# A minibinder for the PTS glucose transporter subunit IIA

The binder covers a surface of strands, loops and short helices on the PTS glucose transporter subunit IIA of Sporomusaceae bacterium SG130. This surface mixes valine, phenylalanine and methionine side chains with histidines, acidic groups and exposed backbone. The binder, 76 residues long, meets it with its second and third helices.

Target sequence: MFGLFSKKSQLLAPLDGSVIAIDQVPDAVFAQKTVGDGAAIADVTGDLVCAPADGSLEMVFHTNHAFVVKTTDELEVLVHIGINTVELKGQGFERLVEPGTAVKAGQPIIRIDRSVILGAGLSLVTPVVITNGALLSSLEAAVGKTVKAGQDMLLSYKQK

Starting binder sequence: MRYTAKEIHRVKEAGLRALKSMTPADRREARAIIRQLRKILDVMAAGELGDGYSEVIAVVAARLIRRLLELIEKNQ

In silico complex, binder last:
Amino acid sequence: MFGLFSKKSQLLAPLDGSVIAIDQVPDAVFAQKTVGDGAAIADVTGDLVCAPADGSLEMVFHTNHAFVVKTTDELEVLVHIGINTVELKGQGFERLVEPGTAVKAGQPIIRIDRSVILGAGLSLVTPVVITNGALLSSLEAAVGKTVKAGQDMLLSYKQK
Amino acid sequence: MRYTAKEIHRVKEAGLRALKSMTPADRREARAIIRQLRKILDVMAAGELGDGYSEVIAVVAARLIRRLLELIEKNQ
């Protein structure tokens, strides 16, 4: 006796730290899910920001503080590194992969200099949101877990 | 920012008018997009976006608008 088993898919943590609920992000635009549902990485301890899934690197913001991956199952995932970090005008951010490139989960996309970001008085809390969440039937975050970039699950989801 | 608040509102309203012509699946997706565009409009009306959030909002709005227009066109 076998039926189809609906397996949840995963987005991996893009950055080393701890997982917090999206409504705990210290910025109302993210916390109110204006740009999508998801989670965030707090207590950031790593310097490489990785692709959360296999797919395509659709966009890197010109100051390299955020990027969008389109997953192989058509989710659009925004990784926004820190809060208000556009203010650094690219300082402390190094682009490792150009947009339009196929990427693998865990592949480094941006290298950051945490001392530059923290030295400017800015938060490293990193929202990870799905901007086209209409495709989802469920979304669960690994809130409270300590995670390693490209290794540990951040979000599990099912599509409709 | 690619789209003004007025343009976002216009596409949102077009989506609302098109809902009854959509398949059940497309209608569900379109409703979700419309809800998110409404949140974006509320944030834009509140005013005080920083440069990075203006850019994030612009990118997300443009992607949502493109998808909503595709759903409208698909169901004509």

All structures and effects described here are computer predictions, assessed where the proteins meet, rather than measurements.

## Helix 2 and the turn into helix 3

Trial 1 makes the replacements Gln36His and Lys39Tyr in the starting binder, where Gln36 hydrogen-bonds to the backbone of target Thr34 and Lys39 rests against that threonine. The modelled interface deteriorates sharply. His36 keeps the bond and Tyr39 adds bonds to target Gln32, but binder Val60 loses contact with target Val35. The rings may disturb nearby packing, though neither can be blamed alone.

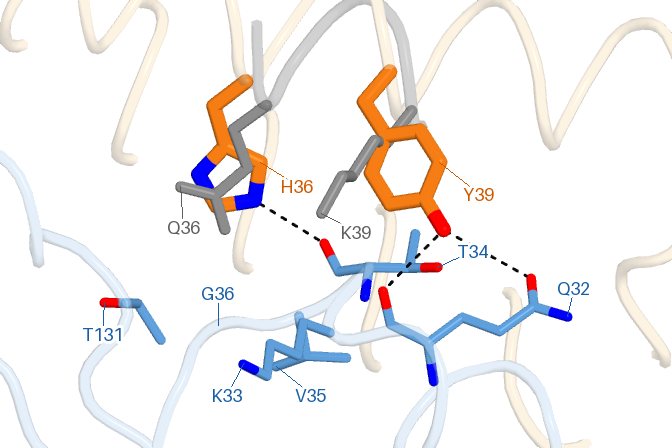
Gln36His and Lys39Tyr near target Gln32 and Thr34, with old side chains in gray, new ones in orange and target residues in blue. Here and below, any dashes link polar atoms that lie close in one sampled model; some don't hold up in repeat predictions, and the text doesn't count them.

Trial 2 tests Tyr53Asp, also on the starting design. The tyrosine lies against target Phe30 and hydrogen-bonds to Asp27 and Asn84. Predicted affinity is higher, and this variant becomes the current lead. Asp53 gives up those contacts, touches target Val29 and sits near the like-charged Asp27. Meanwhile, binder Val56 reaches target Phe30 and binder Ile57 reaches Val29, so removing the ring may permit nonpolar packing that outweighs the repulsion.

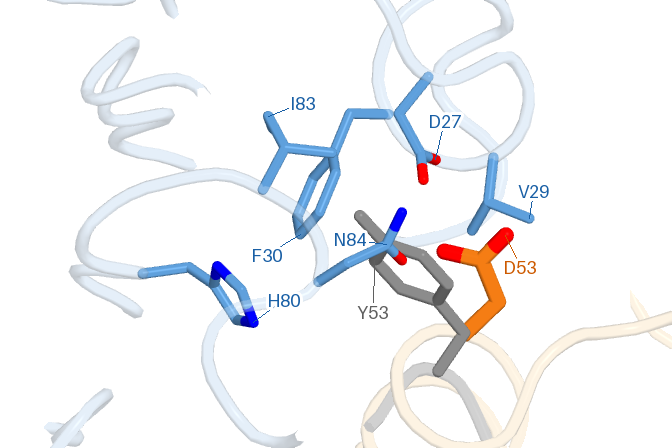
Tyr53Asp beside target Asp27, Val29, Phe30 and Asn84.

In trial 3, Leu49Trp changes a loop residue that only grazes target Val29. Computed binding goes down. Tryptophan engages Val29 no better, and although some contacts appear elsewhere, binder Val56 parts from target Val35, which may contribute to the decline.

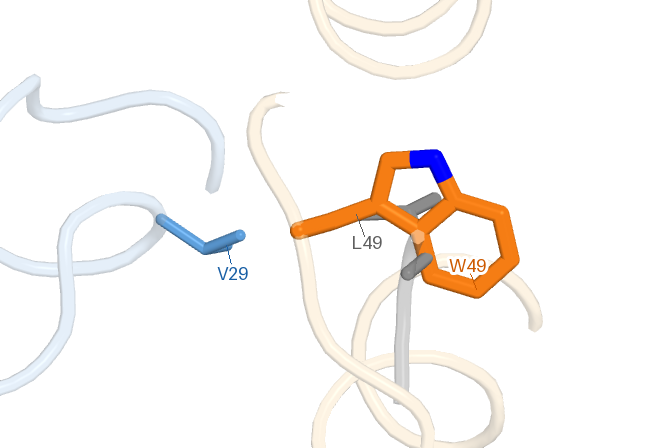
Leu49Trp next to target Val29.

Trial 4, Ile57Val, shortens a side chain resting on target Val29. Predicted affinity is about the same, and the current lead keeps isoleucine. Valine still reaches Val29, suggesting that the extra carbon is dispensable. Binder Val56 loses target Val35 here too, so that loss alone is unlikely to explain trial 3.

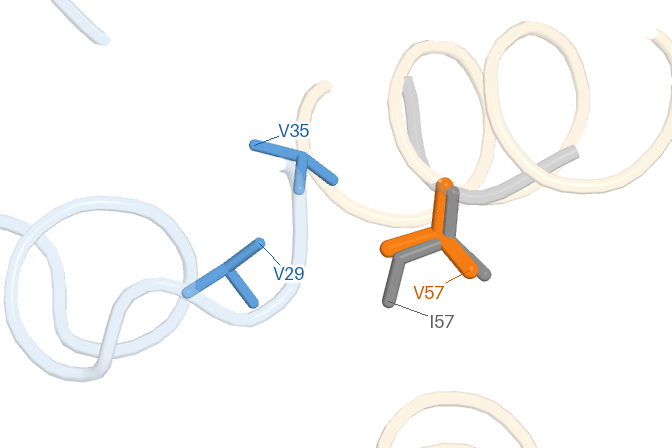
Ile57Val with target Val29 and Val35.

## Around target Val86 and Ala134

Trial 5 introduces Gly52Ile near the beginning of helix 3, where glycine only brushes target Val86. The predicted effect is negative. Isoleucine lies against target Asn84, Val86 and Glu87, but it may cover polar groups in this region without offering them hydrogen bonds. Added contact is not necessarily favorable contact.

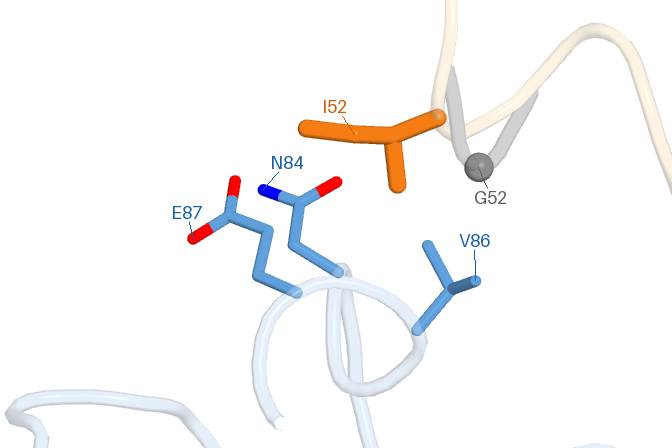
Gly52Ile beside target Asn84, Val86 and Glu87.

Trial 6 pairs Glu29Val with Gly52Tyr. In the current lead, Glu29 skims target Ala134 and Leu135, and Gly52 skims Val86. The variant is predicted to bind much more weakly. Binder Val29 now meets target Ala134, while Tyr52 meets target Asn84 and Val86. The ring may fit this polar region poorly, but its effect cannot be separated from the valine's.

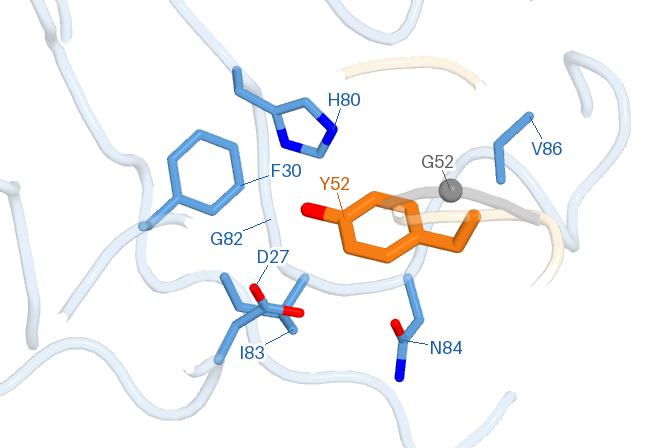
Gly52Tyr among target His80, Asn84 and Val86.

Trial 7 combines Ala32Gly and Gly52Asp. Ala32 sits against target Ala134, while Gly52 has only its faint contact with Val86. The modelled interface improves, and both replacements enter the current lead. Gly32 hardly reaches Ala134, but Asp52 hydrogen-bonds to target His65 and His80 and to the backbone of Asn84, Thr85 and Val86. A carboxylate is well suited to accepting bonds from histidines and backbone amides, so this network is a plausible cause, although Gly32 may also contribute.

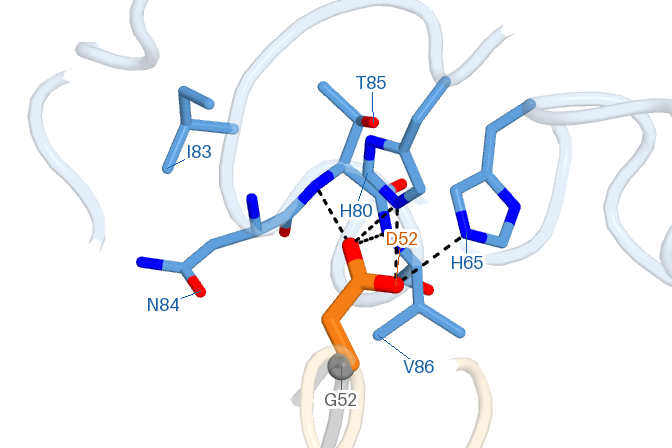
Gly52Asp with target His65, His80, Asn84, Thr85 and Val86.

Trial 8 brings Glu29Ala and Lys39Asp. Glu29 now leans on target Leu135, and Lys39 lies at the fringe of target Gln32, Lys33 and Thr34. Predicted affinity is lower. Ala29 makes only glancing contact with Ala134, as does Asp39 with Thr34. Lost packing against Leu135 or the charge reversal could be responsible.

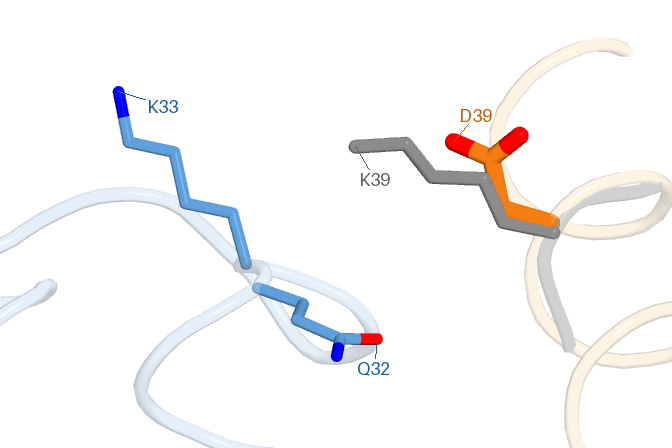
Lys39Asp near target Gln32 and Lys33.

In trial 9, Asp52Thr alters the residue bonded to the target's histidines and backbone, and Val59Ile enlarges one lying on target Met59 and Phe61. Computed binding falls. Ile59 keeps the same partners, whereas Thr52 bonds only to target Asn84. A neutral hydroxyl probably cannot stand in for the carboxylate, though the isoleucine may carry its own cost.

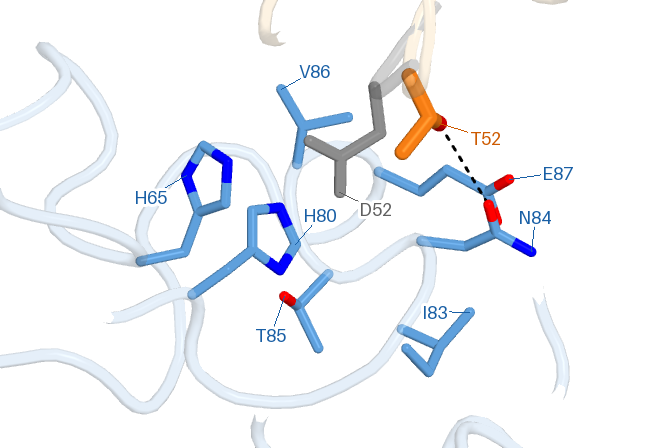
Asp52Thr beside target His65, His80 and Asn84.

Trial 10, Glu29Lys, reverses the charge of the residue touching target Leu135. The modelled interface deteriorates. Lysine finds no lasting partner, and a new salt bridge between binder Arg67 and target Glu76 does not make up the difference. As in trial 8, losing the Leu135 contact may matter.

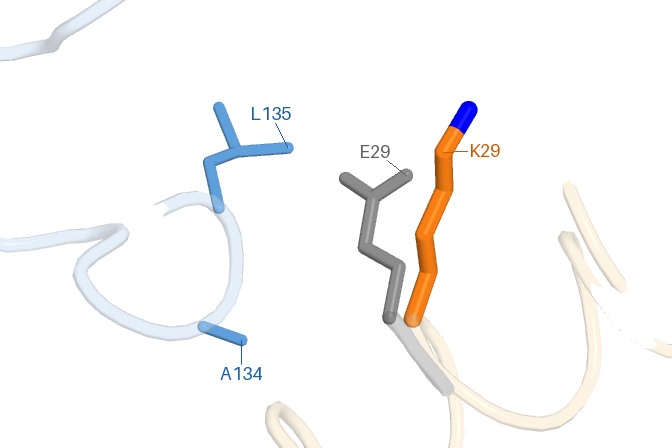
Glu29Lys near target Ala134 and Leu135.

## The target's strands and adjoining loops

Trial 11 makes Val56Tyr and Arg63Lys. Val56 nestles among target Phe30, Val35 and Phe61, and Arg63 forms salt bridges with target Glu58 and Glu76. The predicted effect is strongly negative. Lys63 preserves the bridges and Tyr56 extends to target Val29, Leu78 and His80. However, binder Asp52 loses its backbone bonds to target Thr85 and Val86, and binder Glu55 its bond to target His62. The ring may wedge the helix away from these partners, although lysine is not tested alone.

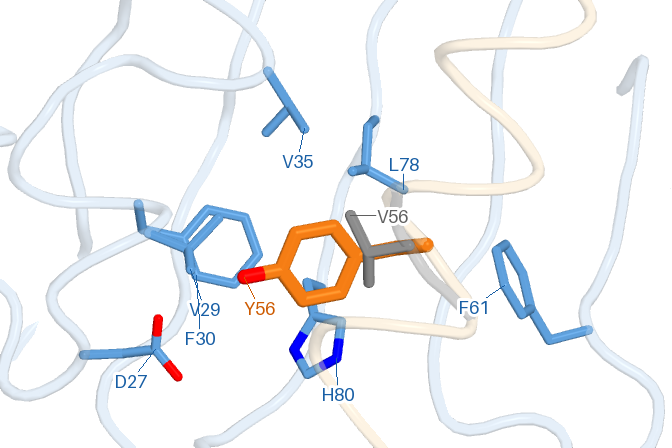
Val56Tyr among target Phe30, Val35, Phe61, Leu78 and His80.

Trial 12 couples Glu55Arg with Val56Ser. Glu55 touches target Phe61 and bonds to His62, next to Val56 in its nonpolar patch. Computed binding drops steeply. Neither new residue holds a stable contact with the target. Serine is probably too small and polar for the patch, and arginine may suit His62 poorly, but their shares are unknown.

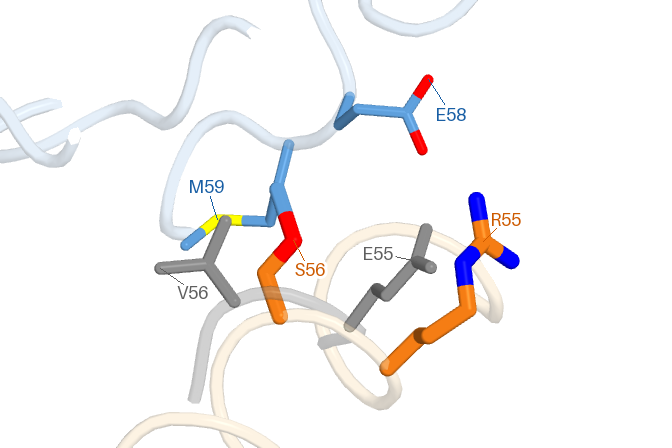
Val56Ser and Glu55Arg with target Glu58 and Met59, the old binder superimposed on the new pose.

Trial 13 tests Lys39Arg, where lysine lightly contacts target Gln32, Lys33 and Thr34. The predicted effect is essentially neutral, so lysine stays. Arginine makes the same marginal contacts, as might be expected when charge is conserved at the rim of an interface.

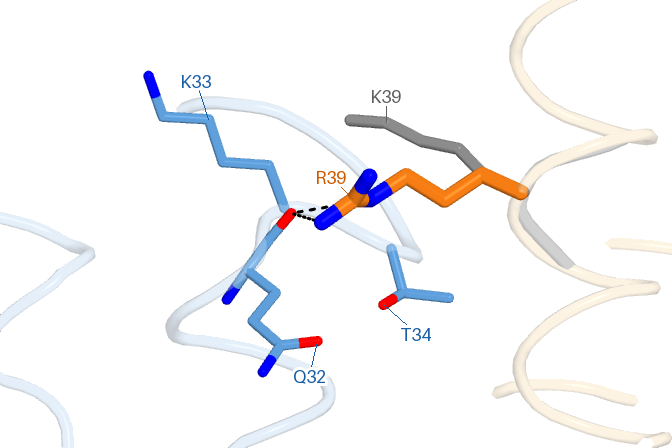
Lys39Arg alongside target Gln32, Lys33 and Thr34.

In trial 14, Asp52Tyr exchanges the aspartate bonded to target His65, His80 and the nearby backbone. This design is predicted to bind more weakly. Tyrosine loses the whole network and rests on target Val29 instead. With no second replacement involved, this supports the inference that the site prefers a compact carboxylate to a ring.

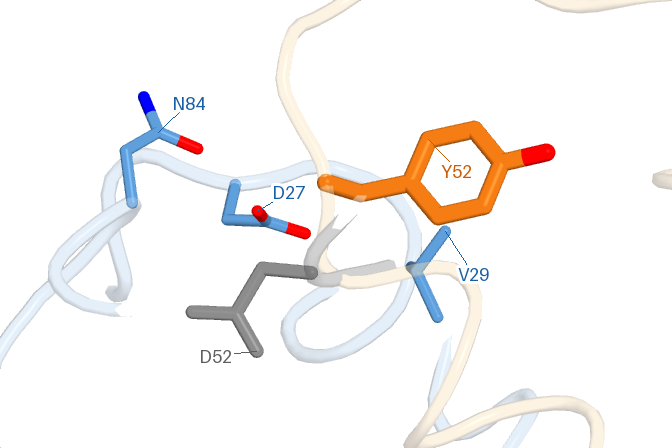
Asp52Tyr with target Asp27, Val29 and Asn84, the old binder superimposed on the new pose.

Trial 15 joins Asp52Thr to Arg63Asn, changing both that aspartate and the arginine paired with target Glu58 and Glu76. Predicted affinity declines. Thr52 touches target His80 and Asn84 without hydrogen bonds, Asn63 trades the salt bridges for a hydrogen bond to Glu76, and binder Glu55 loses its bond to target His62. Weaker polar pairing at either position could account for the result.

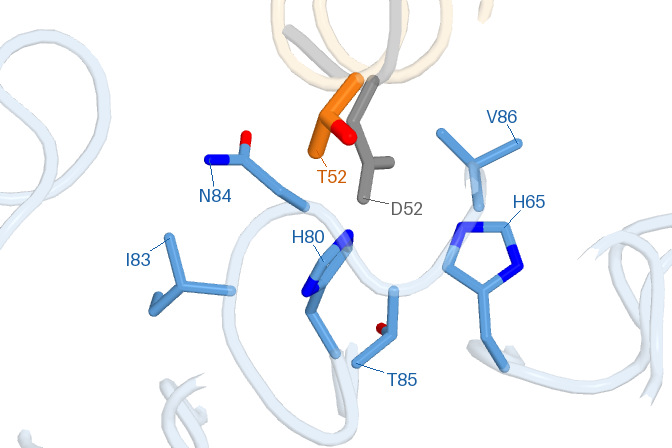
Asp52Thr near target His65, His80, Asn84 and Val86.

Trial 16 introduces Ile57Phe, at the contact with target Val29, and Arg63Met, at the salt bridges. Computed binding goes down. Phe57 spreads onto target Thr34 and Val35, while Met63 meets target Val68 and Thr131 but cannot pair with the glutamates. Binder Val43, Asp52 and Val56 also lose contacts. The added nonpolar surface apparently fails to offset the lost charge pairing and altered fit.

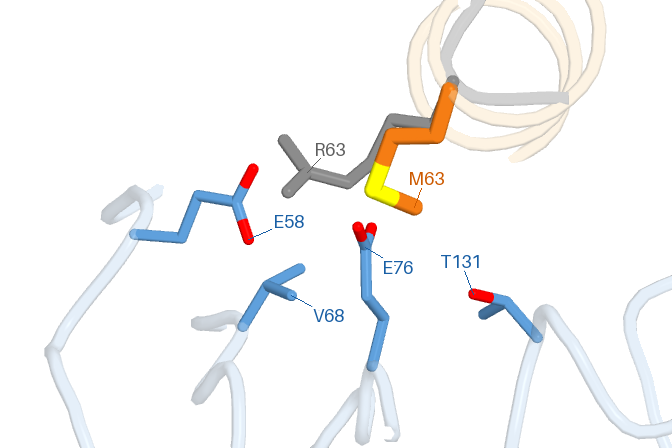
Arg63Met among target Glu58, Val68, Glu76 and Thr131.

Trial 17, Glu55Tyr, changes the residue that lies on target Phe61 and bonds to His62. Computed binding is about level, and glutamate is retained. Tyrosine keeps both interactions, adds a bond to the His62 backbone and reaches target His65 and Val86. The contacts do not explain why these additions bring no gain.

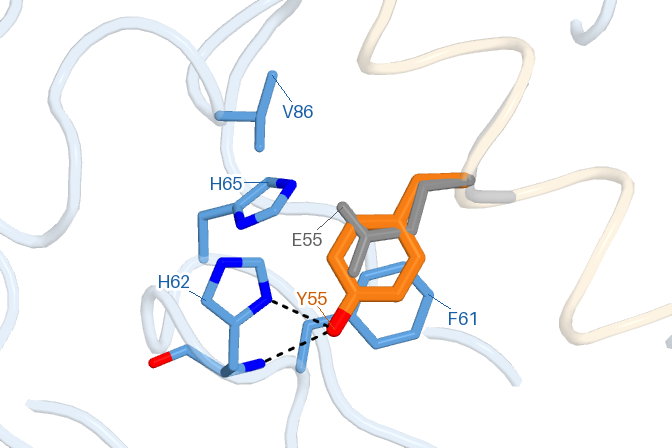
Glu55Tyr with target Phe61, His62, His65 and Val86.

## The whole interface

The best design is the lead from trial 7, carrying Ala32Gly, Gly52Asp and Tyr53Asp. It is predicted to bind much more tightly than the starting binder, and its interface is modelled with confidence.

Final binder sequence: MRYTAKEIHRVKEAGLRALKSMTPADRREARGIIRQLRKILDVMAAGELGDDDSEVIAVVAARLIRRLLELIEKNQ

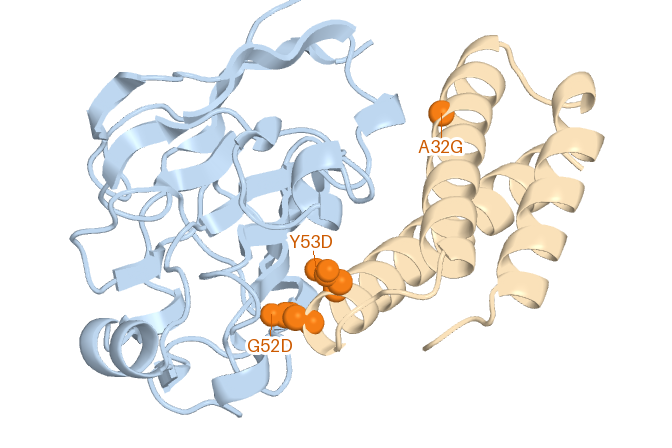
The final complex, with the target in pale blue, the binder in pale orange and side chains that differ from the start as orange spheres.

The predictions favor a binder whose third helix presents compact nonpolar side chains between charged anchors. Val56 fits against target Phe30, Val35 and Phe61, supported by binder Val59, Val60 and either isoleucine or valine at 57. At one end, Asp52 bonds to target His65, His80 and the backbone from Asn84 to Val86. At the other, Arg63 offers a positive charge to target Glu58 and Glu76. Binder position 53 does better with aspartate than tyrosine, while 55 accepts glutamate or tyrosine, both of which bond to target His62. On helix 2, the favored design keeps Glu29 against target Leu135, and Gln36 and Val43 against target Thr34.

The same predictions argue against isoleucine or tyrosine at binder position 52, tryptophan at 49 and lysine at 29. With less certainty, because the replacements come in pairs, they also disfavor threonine at 52, a bulky or polar residue at 56, a neutral one at 63, and rings at 36 and 39 together.